# Editing a minibinder against a Motilimonas BLUF domain-containing protein

The target is a BLUF domain-containing protein from Motilimonas.

Target sequence: MNLYRIVYASTLSESFNSQDIEHILASSRRNNKKQDVSGMLLFSHRYFLQCLEGSRDNINQTYQRILSDERHCRVTIVSYENVTQREFCAWSMGYVPESHLTRELLFKFSASATFDPYTLSNVSALALLKSLHGTVI

Starting binder sequence: SIKKKIKEKLEEYEELALDKGFNPKDKELIKILKEILKEVAELMKKYSPEGYEKFKKSKKPDLDNPSDLALQFTLLQIEYRRLQ

Co-folded model of the target and the binder:
């Protein structure tokens, strides 16, 4: 089985601007469609929490581009695993803005009501992203 | 100061979204959130007209669309931090 899922957290660069989001979404959706990569991005004004699903080779190639992108830093793998099915197959890159995070939701999946993806376990990070499935843009 | 007022209004939005949830069917909440962001935009225009014009050049969310309203909040917070 050649289906993999990576979840990573990162921090927006200090020079990050609102146009960068538009560019990231457009390029990610285009590139992911070409490589049969699906995924979801939870985006706050400080952090990314992102999931990507696809073949091992395509996920690794995509992740290497992510690592070299100067629009974020402190890229940290939360999980990388072989999986039996996609969870976010409806999107080349789904997008969920920060406003969909509530104290109740954050308390359910983390030790605090503050969104800090670096403190989420691999299980909690995936569960949080799955709980936001119906809010994807 | 104008900068401090912008921060306070963004925090007001954040507290409402964190406490009540972002429910697109809650028309009264959405109306309140939209008005807060309109006020933030006007304050940002006063504080940094040049920075605000660069912000406006990006593809802007439609504030009458609840999903786009949520995106607008995040974009305005990013621009506020950049104006620091």

All structures and changes in binding described here are computer predictions, not laboratory measurements.

## Trial 1: A17G, K59E, R81L

Problem: What do A17G in binder helix 1, K59E in a loop and R81L in helix 4 do together?

Solution: The variant ranks worse than the start, which remains the parent sequence. L81 rests against target H45 but cannot make arginine's hydrogen bond to its backbone, and binder L18 loses target T102. Contacts at positions 17 and 59 are unchanged, so R81L is a suspect, though unproven.

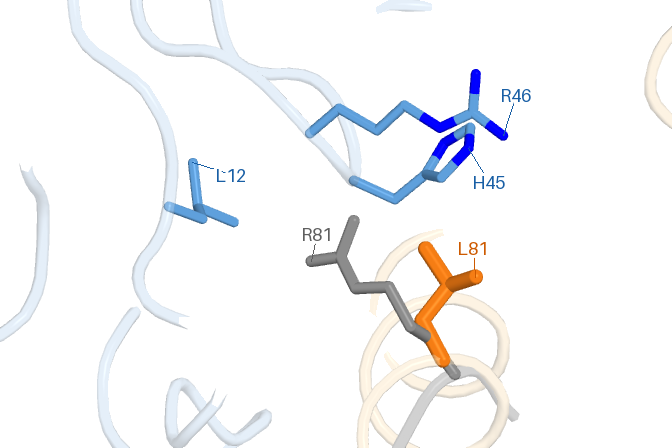
R81L beside target L12, H45 and R46, with the old side chain gray, the new one orange and target residues blue. Each close-up shows one of several predicted models, with close polar atoms joined by dashes; the text goes by what most predictions agree on, which may be fewer bonds.

## Trial 2: S67L, F73Y, R82Y

Problem: How does helix 4 respond to S67L, F73Y and R82Y?

Solution: The combination is predicted to be strongly deleterious. In the parent sequence, S67 meets target I137, R82 meets target N17, and F73 has no consistent partner. The variant cannot be placed reliably, leaving the responsible edit unknown.

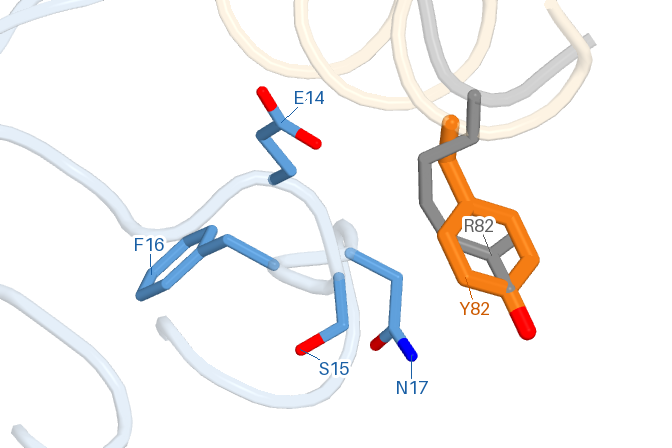
R82Y near target E14, S15, F16 and N17.

## Trial 3: A17V, A70L

Problem: What happens when two alanines grow, through A17V in helix 1 and A70L in helix 4?

Solution: The design ranks worse. Both new side chains settle against target S99, with position 70 leaving target P97. Binder L18 also shifts its packing from target T102 and R103 to S99, which binder F22 loses. The added bulk may crowd this patch.

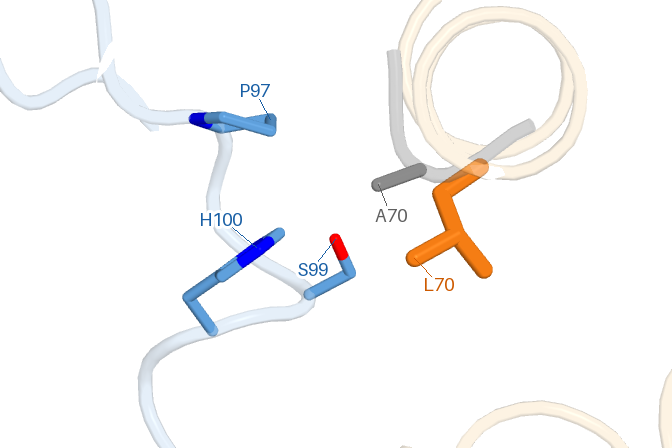
A70L with target P97, S99 and H100.

## Trial 4: I78Y

Problem: What is the effect of I78Y in helix 4?

Solution: It ranks far worse. I78 nestles among target L12, F16, N17, F43 and H45, whereas tyrosine yields no dependable binding arrangement. This partly hydrophobic pocket probably cannot hold a large ring with a polar tip.

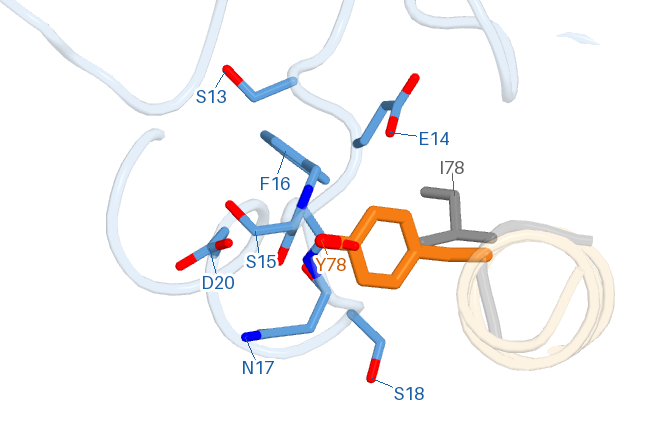
I78Y overlaid on the parent sequence's pose, near target S13 through S18 and D20.

## Trial 5: D19Q

Problem: How does removing a helix 1 charge with D19Q play out?

Solution: The edit is predicted to be neutral and is not kept. A salt bridge with target R103 dwindles to a glancing contact, and binder L18 loses target T102. The bridge seems dispensable, perhaps because binder E15 also pairs with target R103.

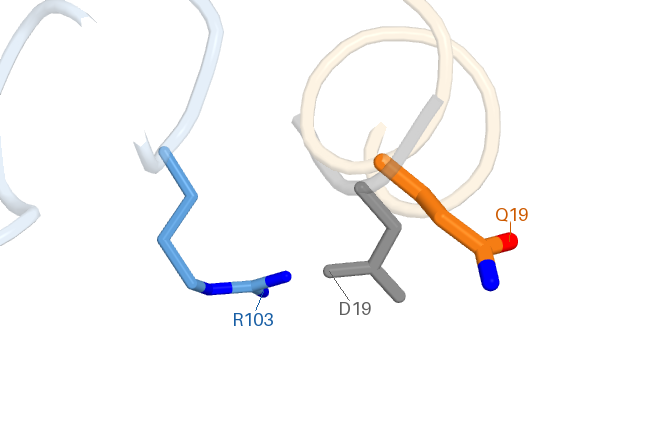
D19Q beside target R103.

## Trial 6: E79Y

Problem: What follows when E79Y swaps an acid for a ring in helix 4?

Solution: The variant ranks far worse. E79 hydrogen bonds to both the backbone and side chain of target S18, while the tyrosine variant has no trustworthy placement. A bulky phenol likely cannot reproduce the carboxylate's grip.

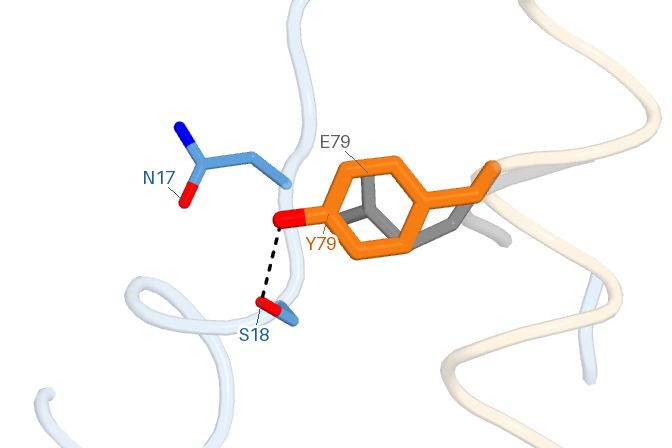
E79Y next to target N17 and S18.

## Trial 7: F22K, E79D

Problem: How does the loop edit F22K fare alongside E79D?

Solution: The pair is predicted to be deleterious. D79 keeps the hydrogen bonds to target S18 but loses the packing, and K22 gives up phenylalanine's contacts with target S99 and H100. Contacts elsewhere with target E22, P97 and R103 also drop away. Either edit could be responsible.

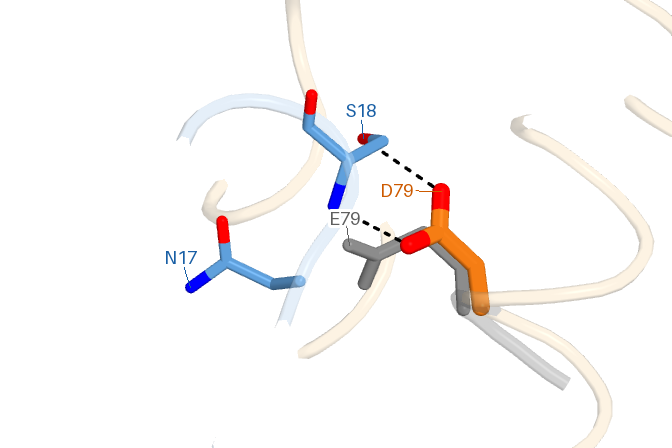
E79D next to target N17 and S18.

## Trial 8: L18F, F55L, R81N

Problem: What comes of L18F, F55L and R81N, in helices 1, 3 and 4?

Solution: Together they rank worse. Beforehand, L18 lies against target T102 and R103, F55 grazes target S18, and R81 bonds to the backbone of target H45. The new complex is too uncertain to show which change matters.

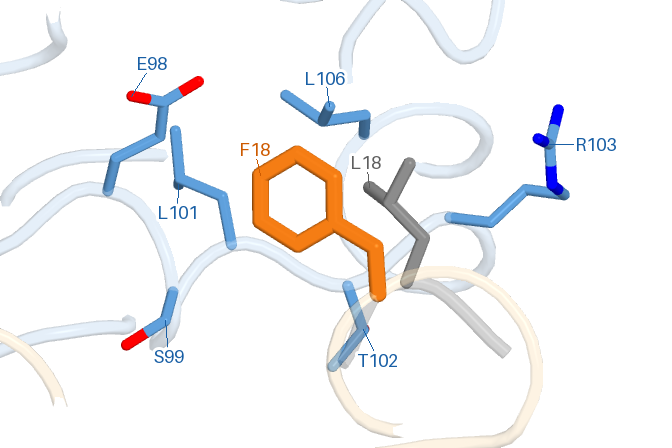
L18F among target E98, S99, L101, T102, R103 and L106.

## Trial 9: A17L, L18Y, A70P

Problem: Where do A17L, L18Y and A70P leave the design?

Solution: It ranks about the same, so the parent sequence stays. L17 remains peripheral, Y18 keeps leucine's contacts and adds a hydrogen bond to the backbone of target A113, and P70 reaches target S99 and H100 as well as P97. However, binder F22 loses target S99 and binder S67 loses target I137, possibly offsetting the gains.

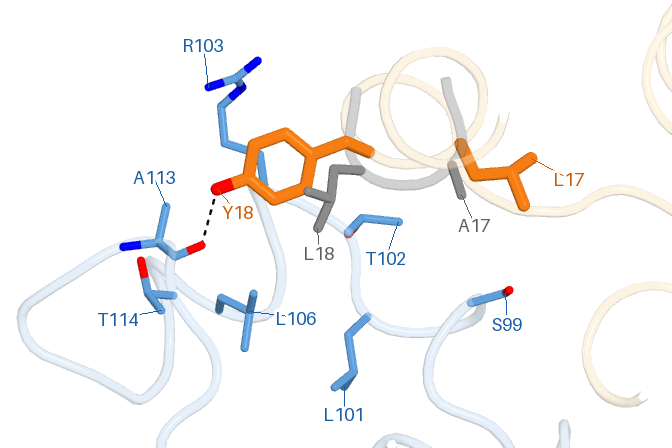
L18Y and A17L with target residues including S99, T102, R103 and A113.

## Trial 10: S67N

Problem: What does S67N do in helix 4?

Solution: It ranks better and enters the parent sequence. N67 keeps serine's contact with target I137 and adds hydrogen bonds to target H100 and the backbone of target T135. The longer amide apparently reaches polar partners that serine cannot, outweighing binder L18's loss of target T102.

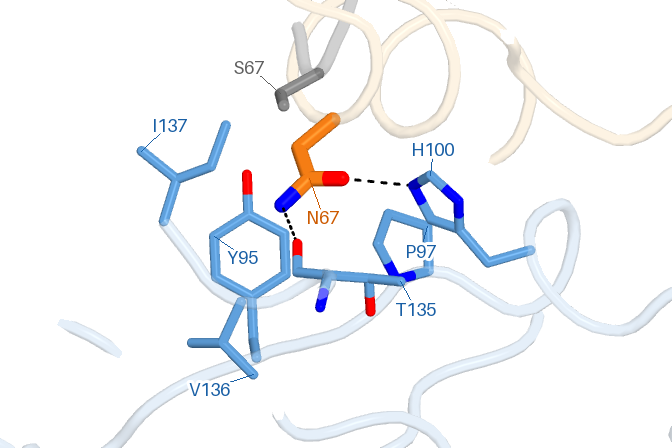
S67N with target Y95, P97, H100 and T135 through I137.

## Trial 11: D19N, S58G, R82K

Problem: How do D19N in helix 1, S58G in helix 3 and R82K in helix 4 combine?

Solution: They are predicted to be deleterious. The salt bridge from position 19 to target R103 becomes a hydrogen bond, G58 still skims target E22, and K82 trades packing against target N17 for a bond to the backbone of target F16. Binder L18 regains target T102, but binder N67, I78 and E79 each lose an interaction, which may explain the decline.

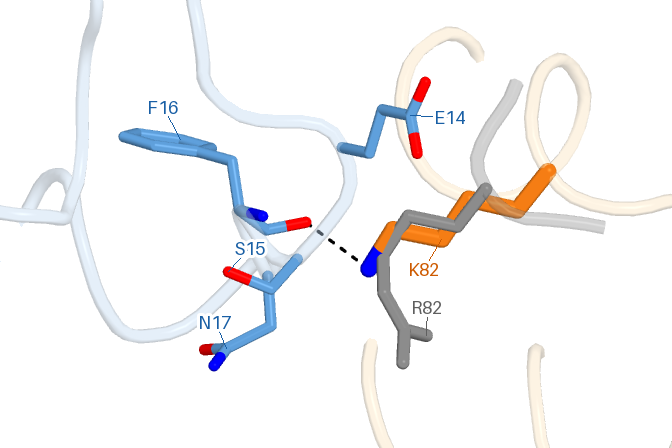
R82K near target E14, S15, F16 and N17.

## Trial 12: I2L

Problem: Does I2L, at the start of helix 1, change the ranking?

Solution: It is predicted to be neutral and is left behind. Neither side chain consistently reaches the target. Binder K54 picks up a contact with target Q19, without evident benefit.

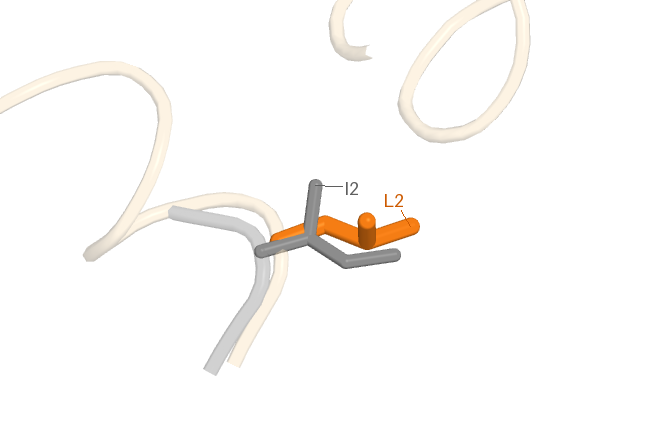
I2L, with no target residue close enough to draw.

## Trial 13: Y13F, F22V, L71Y

Problem: What results from Y13F in helix 1, F22V in the following loop and L71Y in helix 4?

Solution: The set is predicted to be beneficial, and all three edits carry forward. Y71 retains leucine's partners, target F43 and Y95, and extends to target I21, L25 and E22, hydrogen bonding to the last. F13 loses the hydrogen bond to target S99, while V22 keeps target S99 but not H100. Tyrosine's wider reach over a mostly hydrophobic patch is a plausible cause, though no variant isolates it.

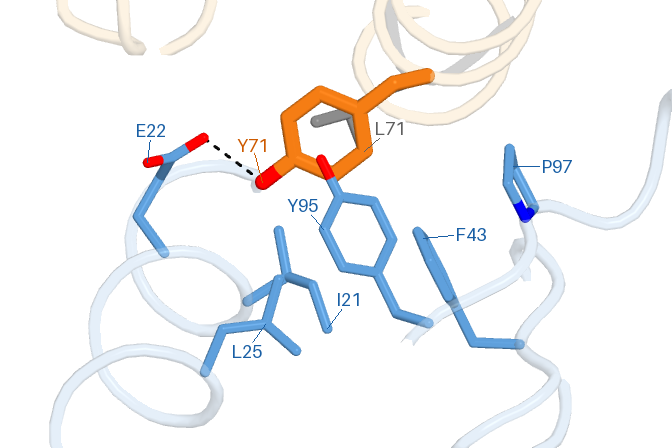
L71Y among target I21, E22, L25, F43, Y95 and P97.

## Trial 14: I78Q, R82L

Problem: How does helix 4 take I78Q with R82L?

Solution: This variant ranks far worse. In the parent sequence, I78 sits against target F16, N17 and H45, and R82 against target S15 and N17. Afterward, no reliable complex emerges. Burying a polar glutamine may be costly, although R82L could also contribute.

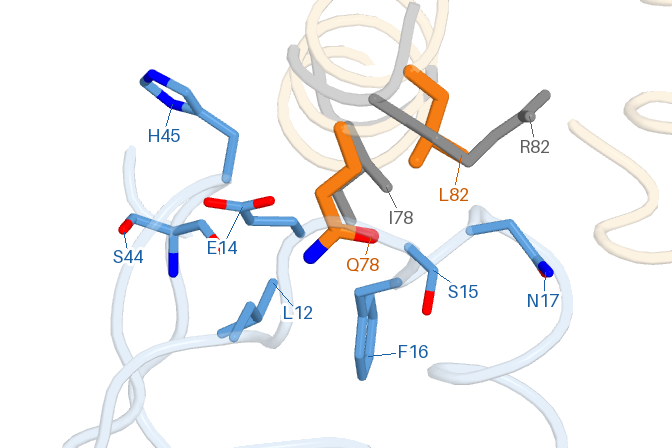
I78Q and R82L overlaid on the parent sequence's pose, near target residues including S15, F16, N17 and H45.

## Trial 15: R81N

Problem: What does R81N do on its own?

Solution: The edit is predicted to be deleterious. R81 now hydrogen bonds to the backbone of target L12 and S13 and leans on target H45, which N81 merely brushes. Arginine's reach seems worth its proximity to the positive charge of target R46.

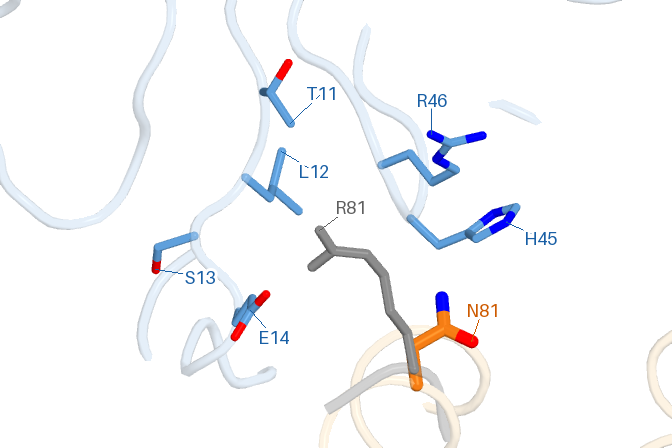
R81N with target T11 through E14, H45 and R46.

## Trial 16: E35K, Q72N

Problem: What about E35K in helix 2 with Q72N in helix 4?

Solution: The pair ranks better, and both edits are kept. Neither position consistently touches the target before or after, while binder S58 loses its packing against target E22 and binder Y71 lets go of that residue. The contacts do not explain this gain.

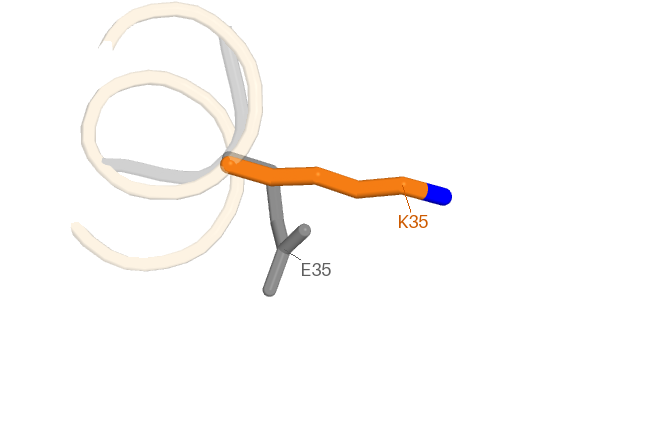
E35K, with no target residue close enough to draw.

## The resulting design

The best design carries Y13F, F22V, E35K, S67N, L71Y and Q72N. It ranks far better than the start, with a confidently predicted interface.

Final binder sequence: SIKKKIKEKLEEFEELALDKGVNPKDKELIKILKKILKEVAELMKKYSPEGYEKFKKSKKPDLDNPNDLAYNFTLLQIEYRRLQ

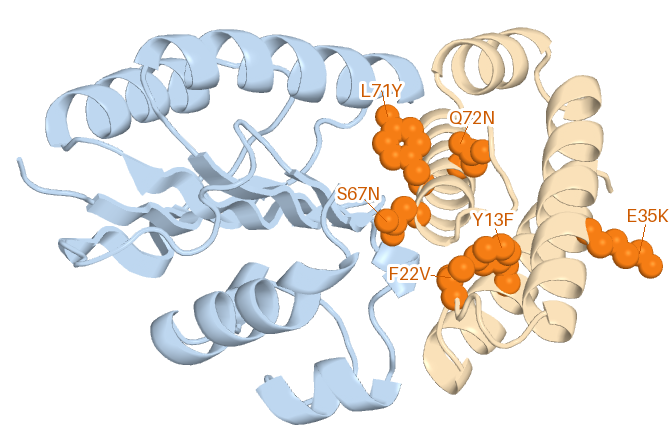
The final complex, with the target pale blue, the binder pale orange and side chains that differ from the start as orange spheres.

## What this target wants from a binder

The predictions favor an interface carried by binder helix 4. Position 78 suits a compact hydrophobic side chain against target L12, F16 and H45. Position 79 suits glutamate bonding to target S18, and position 81 suits arginine reaching the backbone of target L12 and S13. At position 67, asparagine bonding to target H100 is the only gain traced to a single edit.

More tentatively, they favor tyrosine at binder position 71 against target F43 and Y95, a small residue at 70 beside target P97, and arginine at 82 along target S15 and N17. Helix 1 and its loop offer acids and L18 to target R103, and nonpolar packing to target S99, though the charge on binder D19 appears optional.

The clearest things to avoid are tyrosine at binder position 78 or 79 and shortening R81 to asparagine. Combined edits also caution against glutamine at 78, lysine at 22, and valine at 17 paired with leucine at 70.